Student: The target is a DUF4326 domain-containing protein from Mycobacteriaceae.

Target sequence: MPERIQRKRTKGWKTPMCSCGCGTPARYVGRPGKWGNPFQVIETTPGHWSVIDENDVDYTEPPGGWTNKQRAMWKATGLYHNELVQWSEKHMMLPELRGHDLVCWCPLDSPCHADVLLHHANWDDAHA

Starting minibinder: RRRRKRRRLLRELYKQLRHKIDFFSEQMKKYGFDDDDDYKEVFRDFINFLKKFLIFKLKKIFA

The two are predicted to dock like this:
């Protein structure tokens, strides 16, 4: 089963080989890159997180920002999800991620756009 | 002429909607967003997502 992998800065860490047996490393889906999440979680003041896109549009709902970073990450993930399913070009490219492990910086216990990509790239239409 | 393509697209939309509901449920449980205060905000975001997705897809099907 393809999995989400957290990229780390620790000495000696390197991207593992994709578990699918393709002979190449797991796929990086962070920024910069076509699969990166343009909705960024930013600590705008200490202990407060906002969600701002690459055009400086602010999607932050609570005044001053969320005090729980995971809520901001959830919002950014949901915004990414909405964009992905509305844009036919990116949706049509999802098969290139099918079966591959995906790498990003987000902790595995936090919401991440890689969850969206993993799920949609590997969705089986056995529900037919 | 009748549009059999339209009926097929609507069936596909239903499957996609079910898929997104299941995904959302899994994510809420995985990240612990199903407690009382957090549930309301997170659930509202999910409902708004489904509405936008549905409107977008229906526009394409009936355009």
């Amino acid at each position: 089963m393809p999995e989400r992998i957290q990229r780390k800065r620790t000495k000696g860490w390197k991207t593992p080989m994709c578990s699918c047996g393709c002979g190449t490393p797991a796929r990086y889906v962070g920024r910069p890159g076509k699969w990166g999440n343009p909705f960024q979680v930013i600590e705008t003041t200490p202990g407060h997180w906002s969600v701002i896109d690459e055009n400086d549009v602010d999607y932050t709902e609570p005044p001053g920002g969320w005090t729980n970073k995971q809520r901001a990450m959830w919002k950014a993930t949901g915004l990414y999800h909405n964009e992905l399913v509305q844009w036919s070009e990116k949706h049509m490219m999802l098969p290139e991620l099918r079966g591959h492990d995906l790498v990003c910086w987000c902790p595995l216990d936090s919401p991440c756009h890689a969850d969206v990509l993993l799920h949609h790239a590997n969705w089986d239409d056995a529900h037919a | 002429r009748r549009r059999r393509k339209r009926r097929r697209l609507l069936r596909e939309l239903y499957k996609q909607l079910r898929h997104k509901i299941d995904f959302f449920s899994e994510q809420m449980k995985k990240y612990g967003f199903d407690d009382d205060d957090d549930y309301k905000e997170v659930f509202r975001d999910f409902i708004n997502f489904l509405k936008k997705f549905l409107i977008f897809k229906l526009k394409k099907i009936f355009a």

Every structure and binding outcome we discuss is computed, not measured.

Val42, in the binder's second helix, packs on target Trp74. Up, down, or flat: predicted binding after p.Val42Ile?

Tutor: Flat. Ile42 packs on the same tryptophan, and its extra methyl group finds no new partner. The starting design remains the parent.

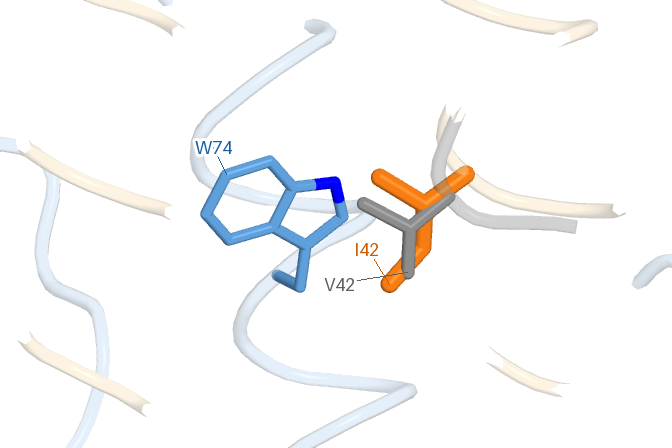
p.Val42Ile beside target Trp74, with the old side chain gray, the new one orange and target residues blue. Each close-up shows one of several predicted models, with close polar atoms joined by dashes; the text follows the consensus of the predictions, so the two can differ.

Student: Phe56, further along that helix, only grazes target Val85. How would p.Phe56Thr change the interaction?

Tutor: It likely wouldn't change it. Thr56 has no lasting contact with the target, but the ring was probably contributing little. The parent stays.

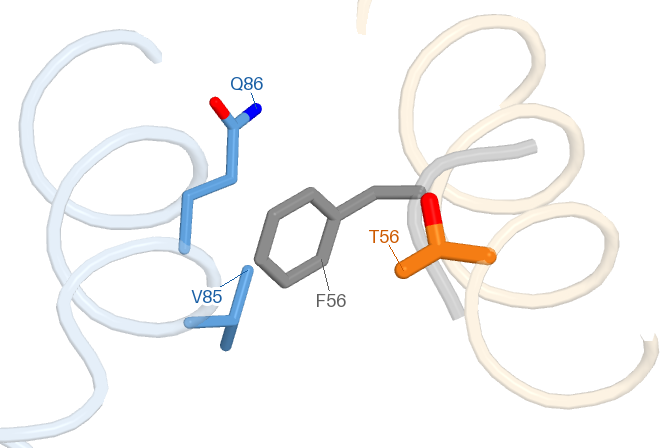
p.Phe56Thr with target Val85 and Gln86.

Student: In the first helix, Gln16 has no stable target contact, while His19 hydrogen-bonds to target His119 and packs on it, His120 and Trp123. So if I introduce p.Gln16Met and p.His19Lys, does predicted binding go down?

Tutor: No, it goes up. Met16 brushes target Val85. Lys19 has a backbone hydrogen bond to His119 and lies against His120 and Trp123, whose rings may suit its long hydrocarbon stem. Either substitution could be responsible, and both enter the new parent.

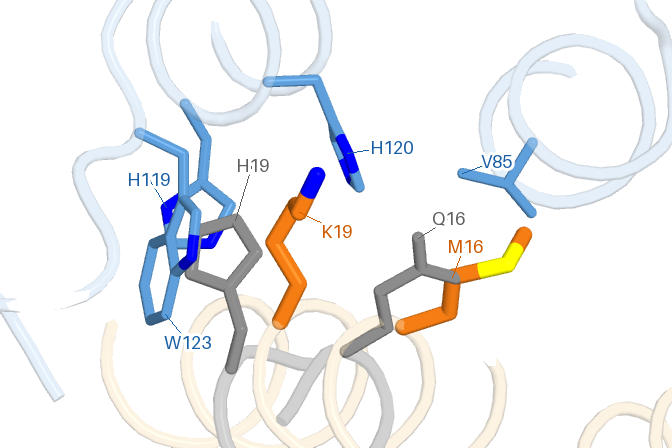
p.Gln16Met and p.His19Lys with target Val85, His119, His120 and Trp123.

Student: In the second helix, Asp38 hydrogen-bonds to target Asn68. Glu41 sits near the like-charged Glu61, hydrogen-bonds to Trp66 and forms a salt bridge with Arg71. Up, down, or flat: predicted binding after p.Asp38Gln and p.Glu41Gln?

Tutor: Down, and the binder shifts on the target. Gln38 hydrogen-bonds to the backbone of Trp74 and packs on Lys75 and Gly78, while Gln41 loses its hold. Giving up negative charge near Arg71 may cost more than easing repulsion from Glu61 gains, though the pair can't be separated. Neither is kept.

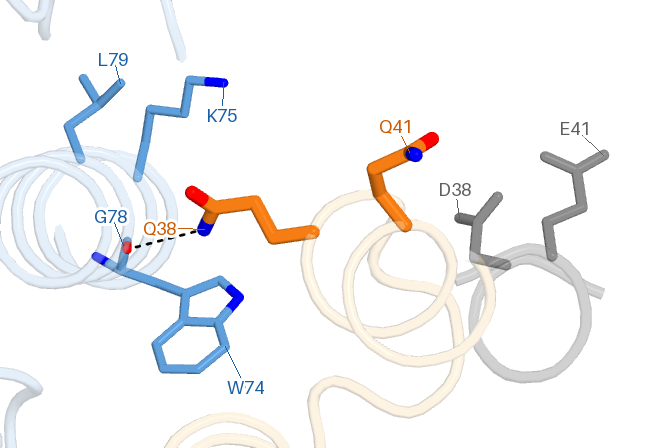
p.Asp38Gln and p.Glu41Gln with target Trp74, Lys75, Gly78 and Leu79, the old binder laid onto the new pose.

Student: Tyr31, in the binder's loop, hydrogen-bonds to target Arg4, Asp115 and the Ser110 backbone, and packs on Trp74 and the Asp109 to Pro111 stretch. Phe49, in the second helix, touches target Asn82. How would p.Tyr31Trp with p.Phe49Ile change the interaction?

Tutor: It would weaken it, according to the prediction. Trp31 retains the packing but loses the hydrogen bonds, and Ile49 meets Gly78 and His81 instead of Asn82. The missing tyrosine hydroxyl is a plausible cause, although Ile49 could share the blame. The parent stands.

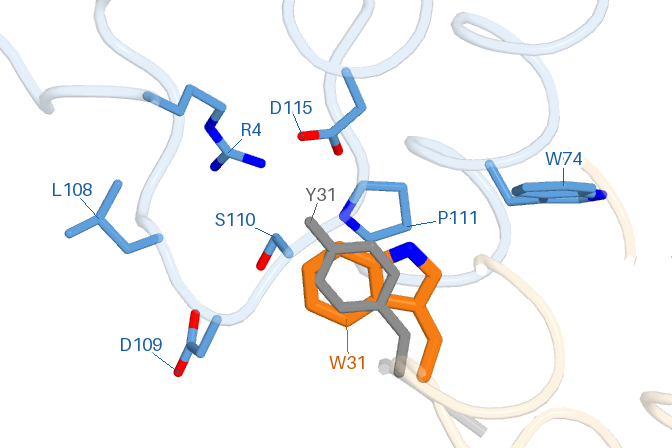
p.Tyr31Trp with target Arg4, Trp74, Leu108 to Pro111, and Asp115.

Student: Phe23, in the first helix, sits against target His81, Asp115, Val116 and His119. So if I introduce p.Phe23Ile, does predicted binding go down?

Tutor: Yes, it drops sharply, and the binder can no longer be placed reliably on the target. That leaves no new contacts to interpret. Presumably the broad, flat ring fills the space between those histidines in a way that a shorter, branched side chain cannot. Phe23 stays.

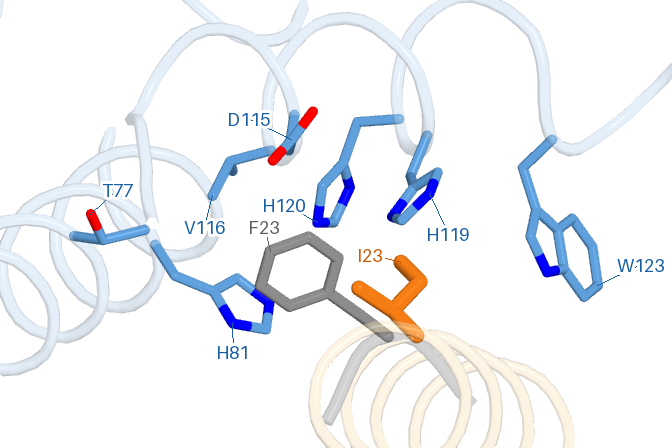
p.Phe23Ile with target Thr77, His81, Asp115, Val116, His119, His120 and Trp123.

Student: One turn along, Gln27 packs on target Trp74 and Asp115. Up, down, or flat: predicted binding after p.Gln27Phe?

Tutor: Down. Phe27 keeps those neighbors and adds Thr77 and Pro111, so the contacts alone don't explain the loss. A rigid ring may fit awkwardly here, or crowd the charged Asp115. The parent keeps Gln27.

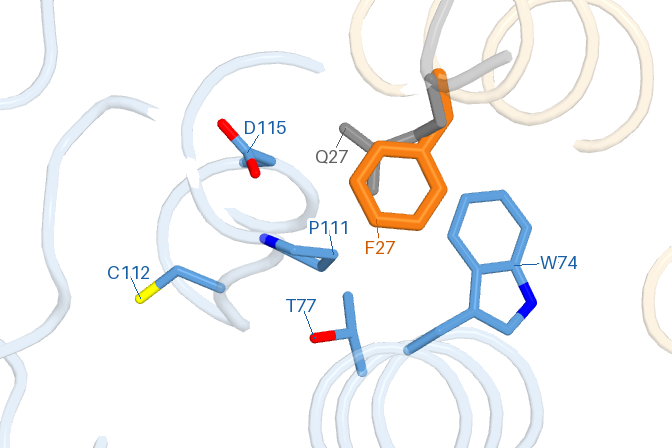
p.Gln27Phe with target Trp74, Thr77, Pro111, Cys112 and Asp115.

Student: In the current parent, Val42 touches target Arg71 as well as Trp74. How would p.Val42Ile change the interaction now?

Tutor: It would strengthen it, in the model. Ile42 has the same partners, while binder Phe33 picks up target Gln70 and binder Asp38 packs on Arg71. The extra methyl may help this region settle. Since it made no difference in the starting design, the benefit seems to depend on context. This variant becomes the parent.

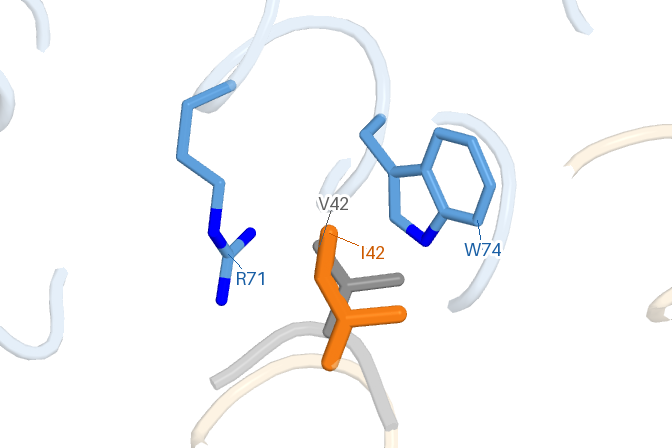
p.Val42Ile with target Arg71 and Trp74.

Student: Lys20, in the first helix, packs on target His81 and Val85, and Phe53, in the second, also touches Val85. So if I introduce p.Lys20Met and p.Phe53Tyr, does predicted binding go down?

Tutor: No, it goes up. Both keep their partners, while binder Met16 now packs on Val85 and binder Lys15 forms a salt bridge with target Asp124. Methionine offers lysine's reach without its charge, which may suit the nonpolar valine, but Tyr53 could contribute too. Both are carried forward.

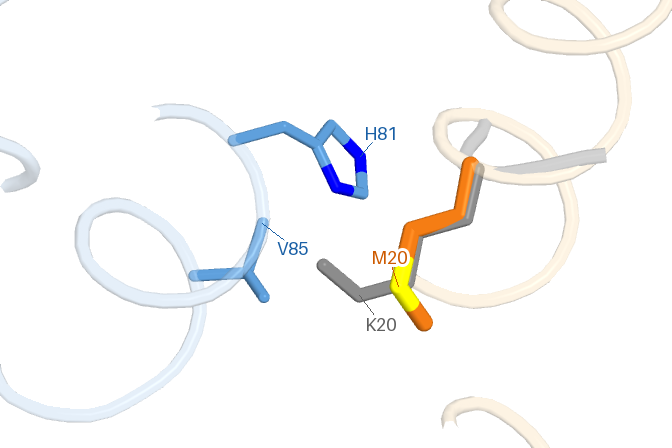
p.Lys20Met with target His81 and Val85.

Student: Met28, late in the first helix, rests on target Trp74. Up, down, or flat: predicted binding after p.Met28Leu?

Tutor: Up. Leu28 rests on the same ring. Binder Tyr31 regains contact with Trp74, and binder Glu41 and Asp45 gain a hydrogen bond to Trp66 and a salt bridge with Arg71, respectively. Leucine is less flexible than methionine and may seat this region more firmly. It joins the parent.

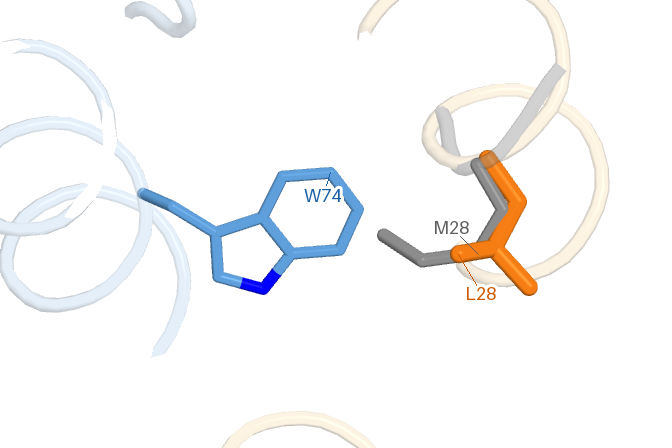
p.Met28Leu against target Trp74.

Student: Gly32, in the binder's loop, has no persistent target contact. How would p.Gly32Pro change the interaction?

Tutor: It likely wouldn't change it. Pro32 stays clear of the target too. Proline restricts the backbone, which this loop apparently tolerates without profiting. Gly32 remains.

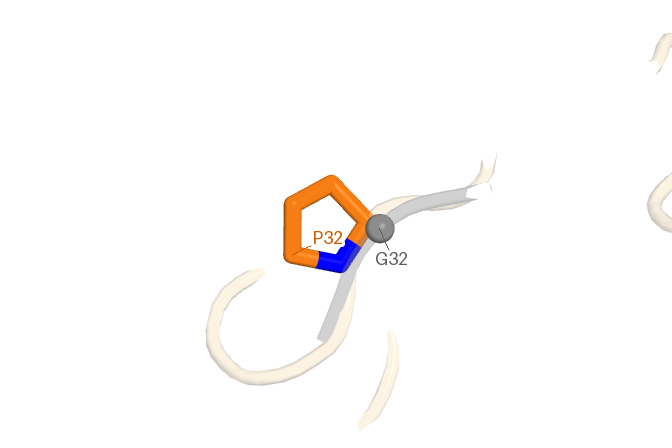
p.Gly32Pro, with no target residue close enough to be drawn.

Student: Asp22, in the first helix, hydrogen-bonds to target His127. So if I introduce p.Asp22Ala, does predicted binding go down?

Tutor: No, it holds steady. Ala22 gives up that bond and packs on target Trp123. A hydrogen bond to the end of the target's chain may be worth little, or the new packing may compensate. The parent is unchanged.

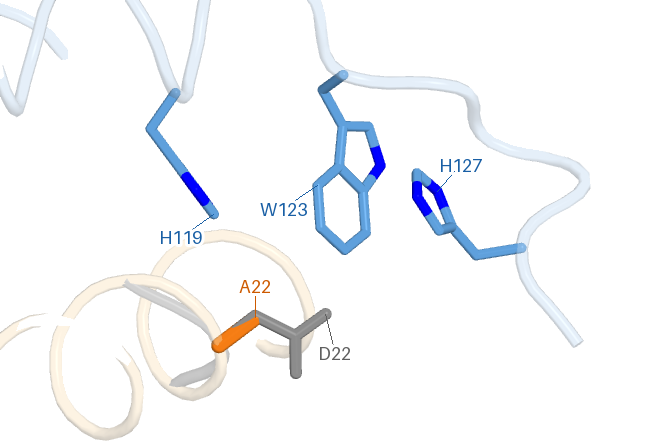
p.Asp22Ala with target His119, Trp123 and His127.

Student: In the second helix, Asp38 now packs on target Arg71, and Phe56 on target Trp87. Up, down, or flat: predicted binding after p.Asp38Leu and p.Phe56Gln?

Tutor: Down, by a lot. Leu38 packs on Trp74 instead, Gln56 just skims Gln86, and binder Lys30 loses its salt bridge with target Asp115. Position 56 accepted threonine earlier, so I suspect the loss of the acid near Arg71, though this variant doesn't isolate it. Both are discarded.

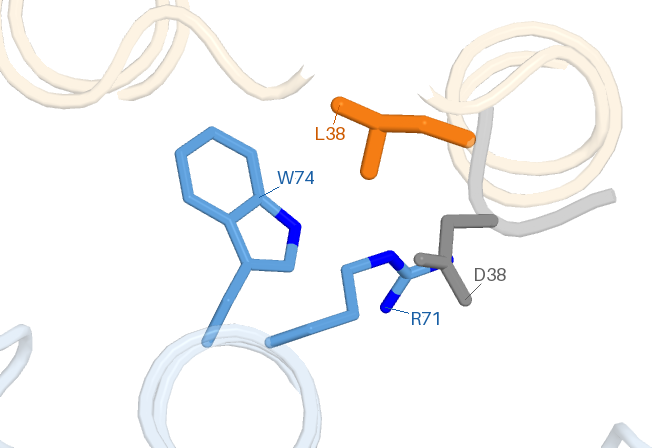
p.Asp38Leu with target Arg71 and Trp74, the old binder laid onto the new pose.

Student: Gln27 now packs only on target Trp74, and Lys57, in the second helix, has no regular target contact. How would p.Gln27Met with p.Lys57Asn change the interaction?

Tutor: It likely wouldn't change it. Met27 extends to Pro111 and Asp115, while Asn57 remains out of contact. A flexible chain seems to fit at 27 where phenylalanine's ring did not, but the added packing brings no evident gain. The parent stays.

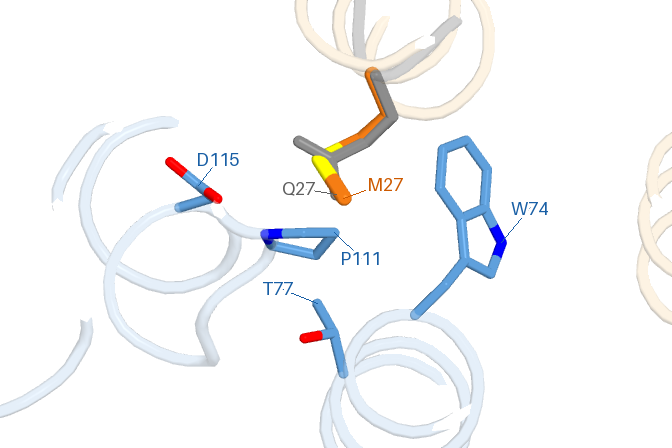
p.Gln27Met with target Trp74, Thr77, Pro111 and Asp115.

Student: Lys15, in the first helix, packs on target Trp123 and forms a salt bridge with Asp124, and Phe56 still touches Trp87. So if I introduce p.Lys15Glu and p.Phe56Thr, does predicted binding go down?

Tutor: No, it holds steady. Glu15 loses the salt bridge and hardly reaches Trp123, and Thr56 is out of contact. Both positions lie at the rim, where water probably competes for charged groups and little surface is buried. Neither substitution is adopted.

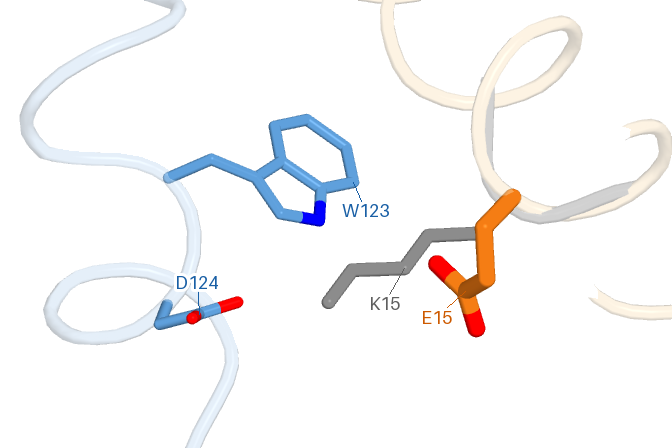
p.Lys15Glu with target Trp123 and Asp124.

Student: Arg18, in the same helix, also lies against target Trp123. Up, down, or flat: predicted binding after p.Arg18Glu?

Tutor: Flat. Glu18 packs on Trp123 as well, which suggests the contact relies on the side chain's stem more than its charge. The parent keeps Arg18.

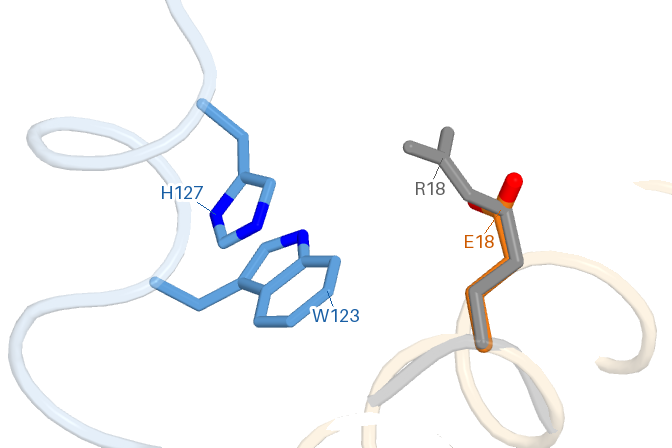
p.Arg18Glu with target Trp123 and His127.

Student: Asp45, in the second helix, forms salt bridges with target Arg71 and Lys75, though it is close to the negative Glu61. How would p.Asp45Tyr change the interaction?

Tutor: It would weaken it greatly, by the prediction. Tyr45 packs on Gly78 and Asn82, and the salt bridges vanish. Binder Asp38 also loses Arg71, and binder Glu41 its hydrogen bond to Trp66. A bulky, neutral ring apparently can't replace the charge pairing, and may displace its neighbors. Asp45 stays.

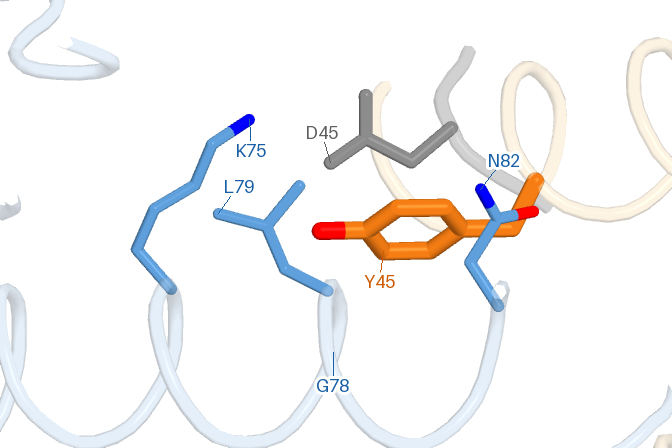
p.Asp45Tyr with target Lys75, Gly78, Leu79 and Asn82, the old binder laid onto the new pose.

Student: Gln27 still rests on target Trp74, and Gly32 is away from the target. So if I introduce p.Gln27Met and p.Gly32Pro together, does predicted binding go down?

Tutor: No, it holds steady. Met27 again reaches Pro111 and Asp115, and Pro32 finds no partner. Neither helped in its earlier variant, and combining them appears to add nothing. The parent is retained.

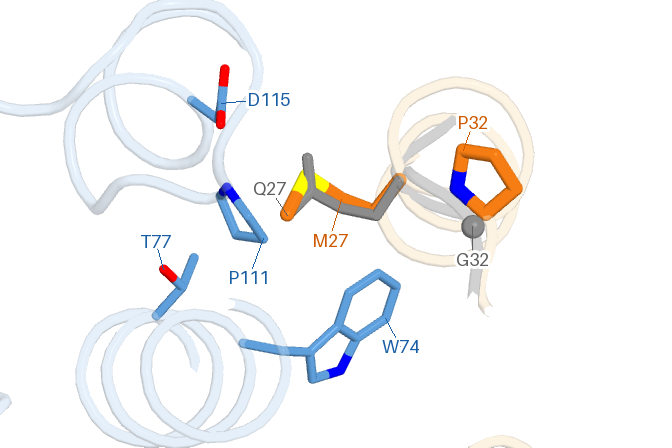
p.Gln27Met and p.Gly32Pro with target Trp74, Thr77, Pro111 and Asp115.

Student: Which design comes out best overall?

Tutor: The current parent, carrying p.Gln16Met, p.His19Lys, p.Lys20Met, p.Met28Leu, p.Val42Ile and p.Phe53Tyr. It is predicted to bind far better than the starting design, with a confidently modelled interface.

Final minibinder: RRRRKRRRLLRELYKMLRKMIDFFSEQLKKYGFDDDDDYKEIFRDFINFLKKYLIFKLKKIFA

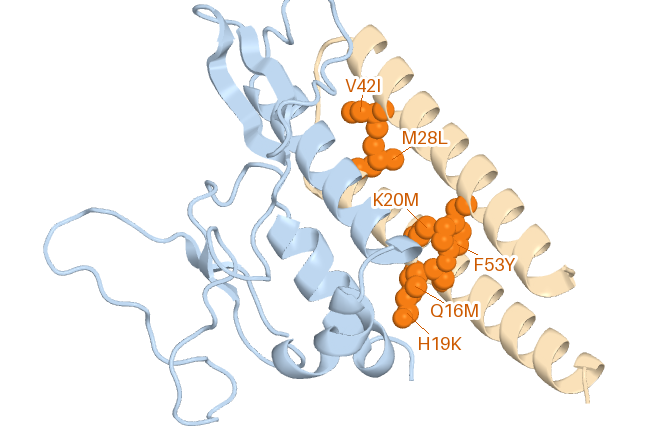
The final complex, with the target pale blue, the binder pale orange and side chains that differ from the start as orange spheres.

Student: What does this target want from a binder?

Tutor: The predictions favor an aromatic anchor, Phe23, set against target His81, Asp115, Val116 and His119. Around target Trp74 they favor moderately sized hydrophobic side chains, Leu28 and Ile42, alongside the binder's Phe24 and Phe33. Position 27 takes a flexible glutamine or methionine.

They also favor negative charge facing target Arg71 and Lys75. The evidence is clearest for binder Asp45, since Asp38 and Glu41 changed only in paired substitutions. With the same caution, they support Tyr31, which hydrogen-bonds to target Arg4, Ser110 and Asp115. Met16, Met20 and Tyr53 near target Val85, and Lys19 against Trp123, arrived in beneficial pairs, so their individual worth is uncertain.

Binder positions 15, 18, 22, 32, 56 and 57 look tolerant, with little to gain from the substitutions tried. The predictions argue against trading Phe23 for a smaller branched residue, putting a rigid ring at 27, or stripping the acids from the second helix's contact face, even when the replacement finds new packing.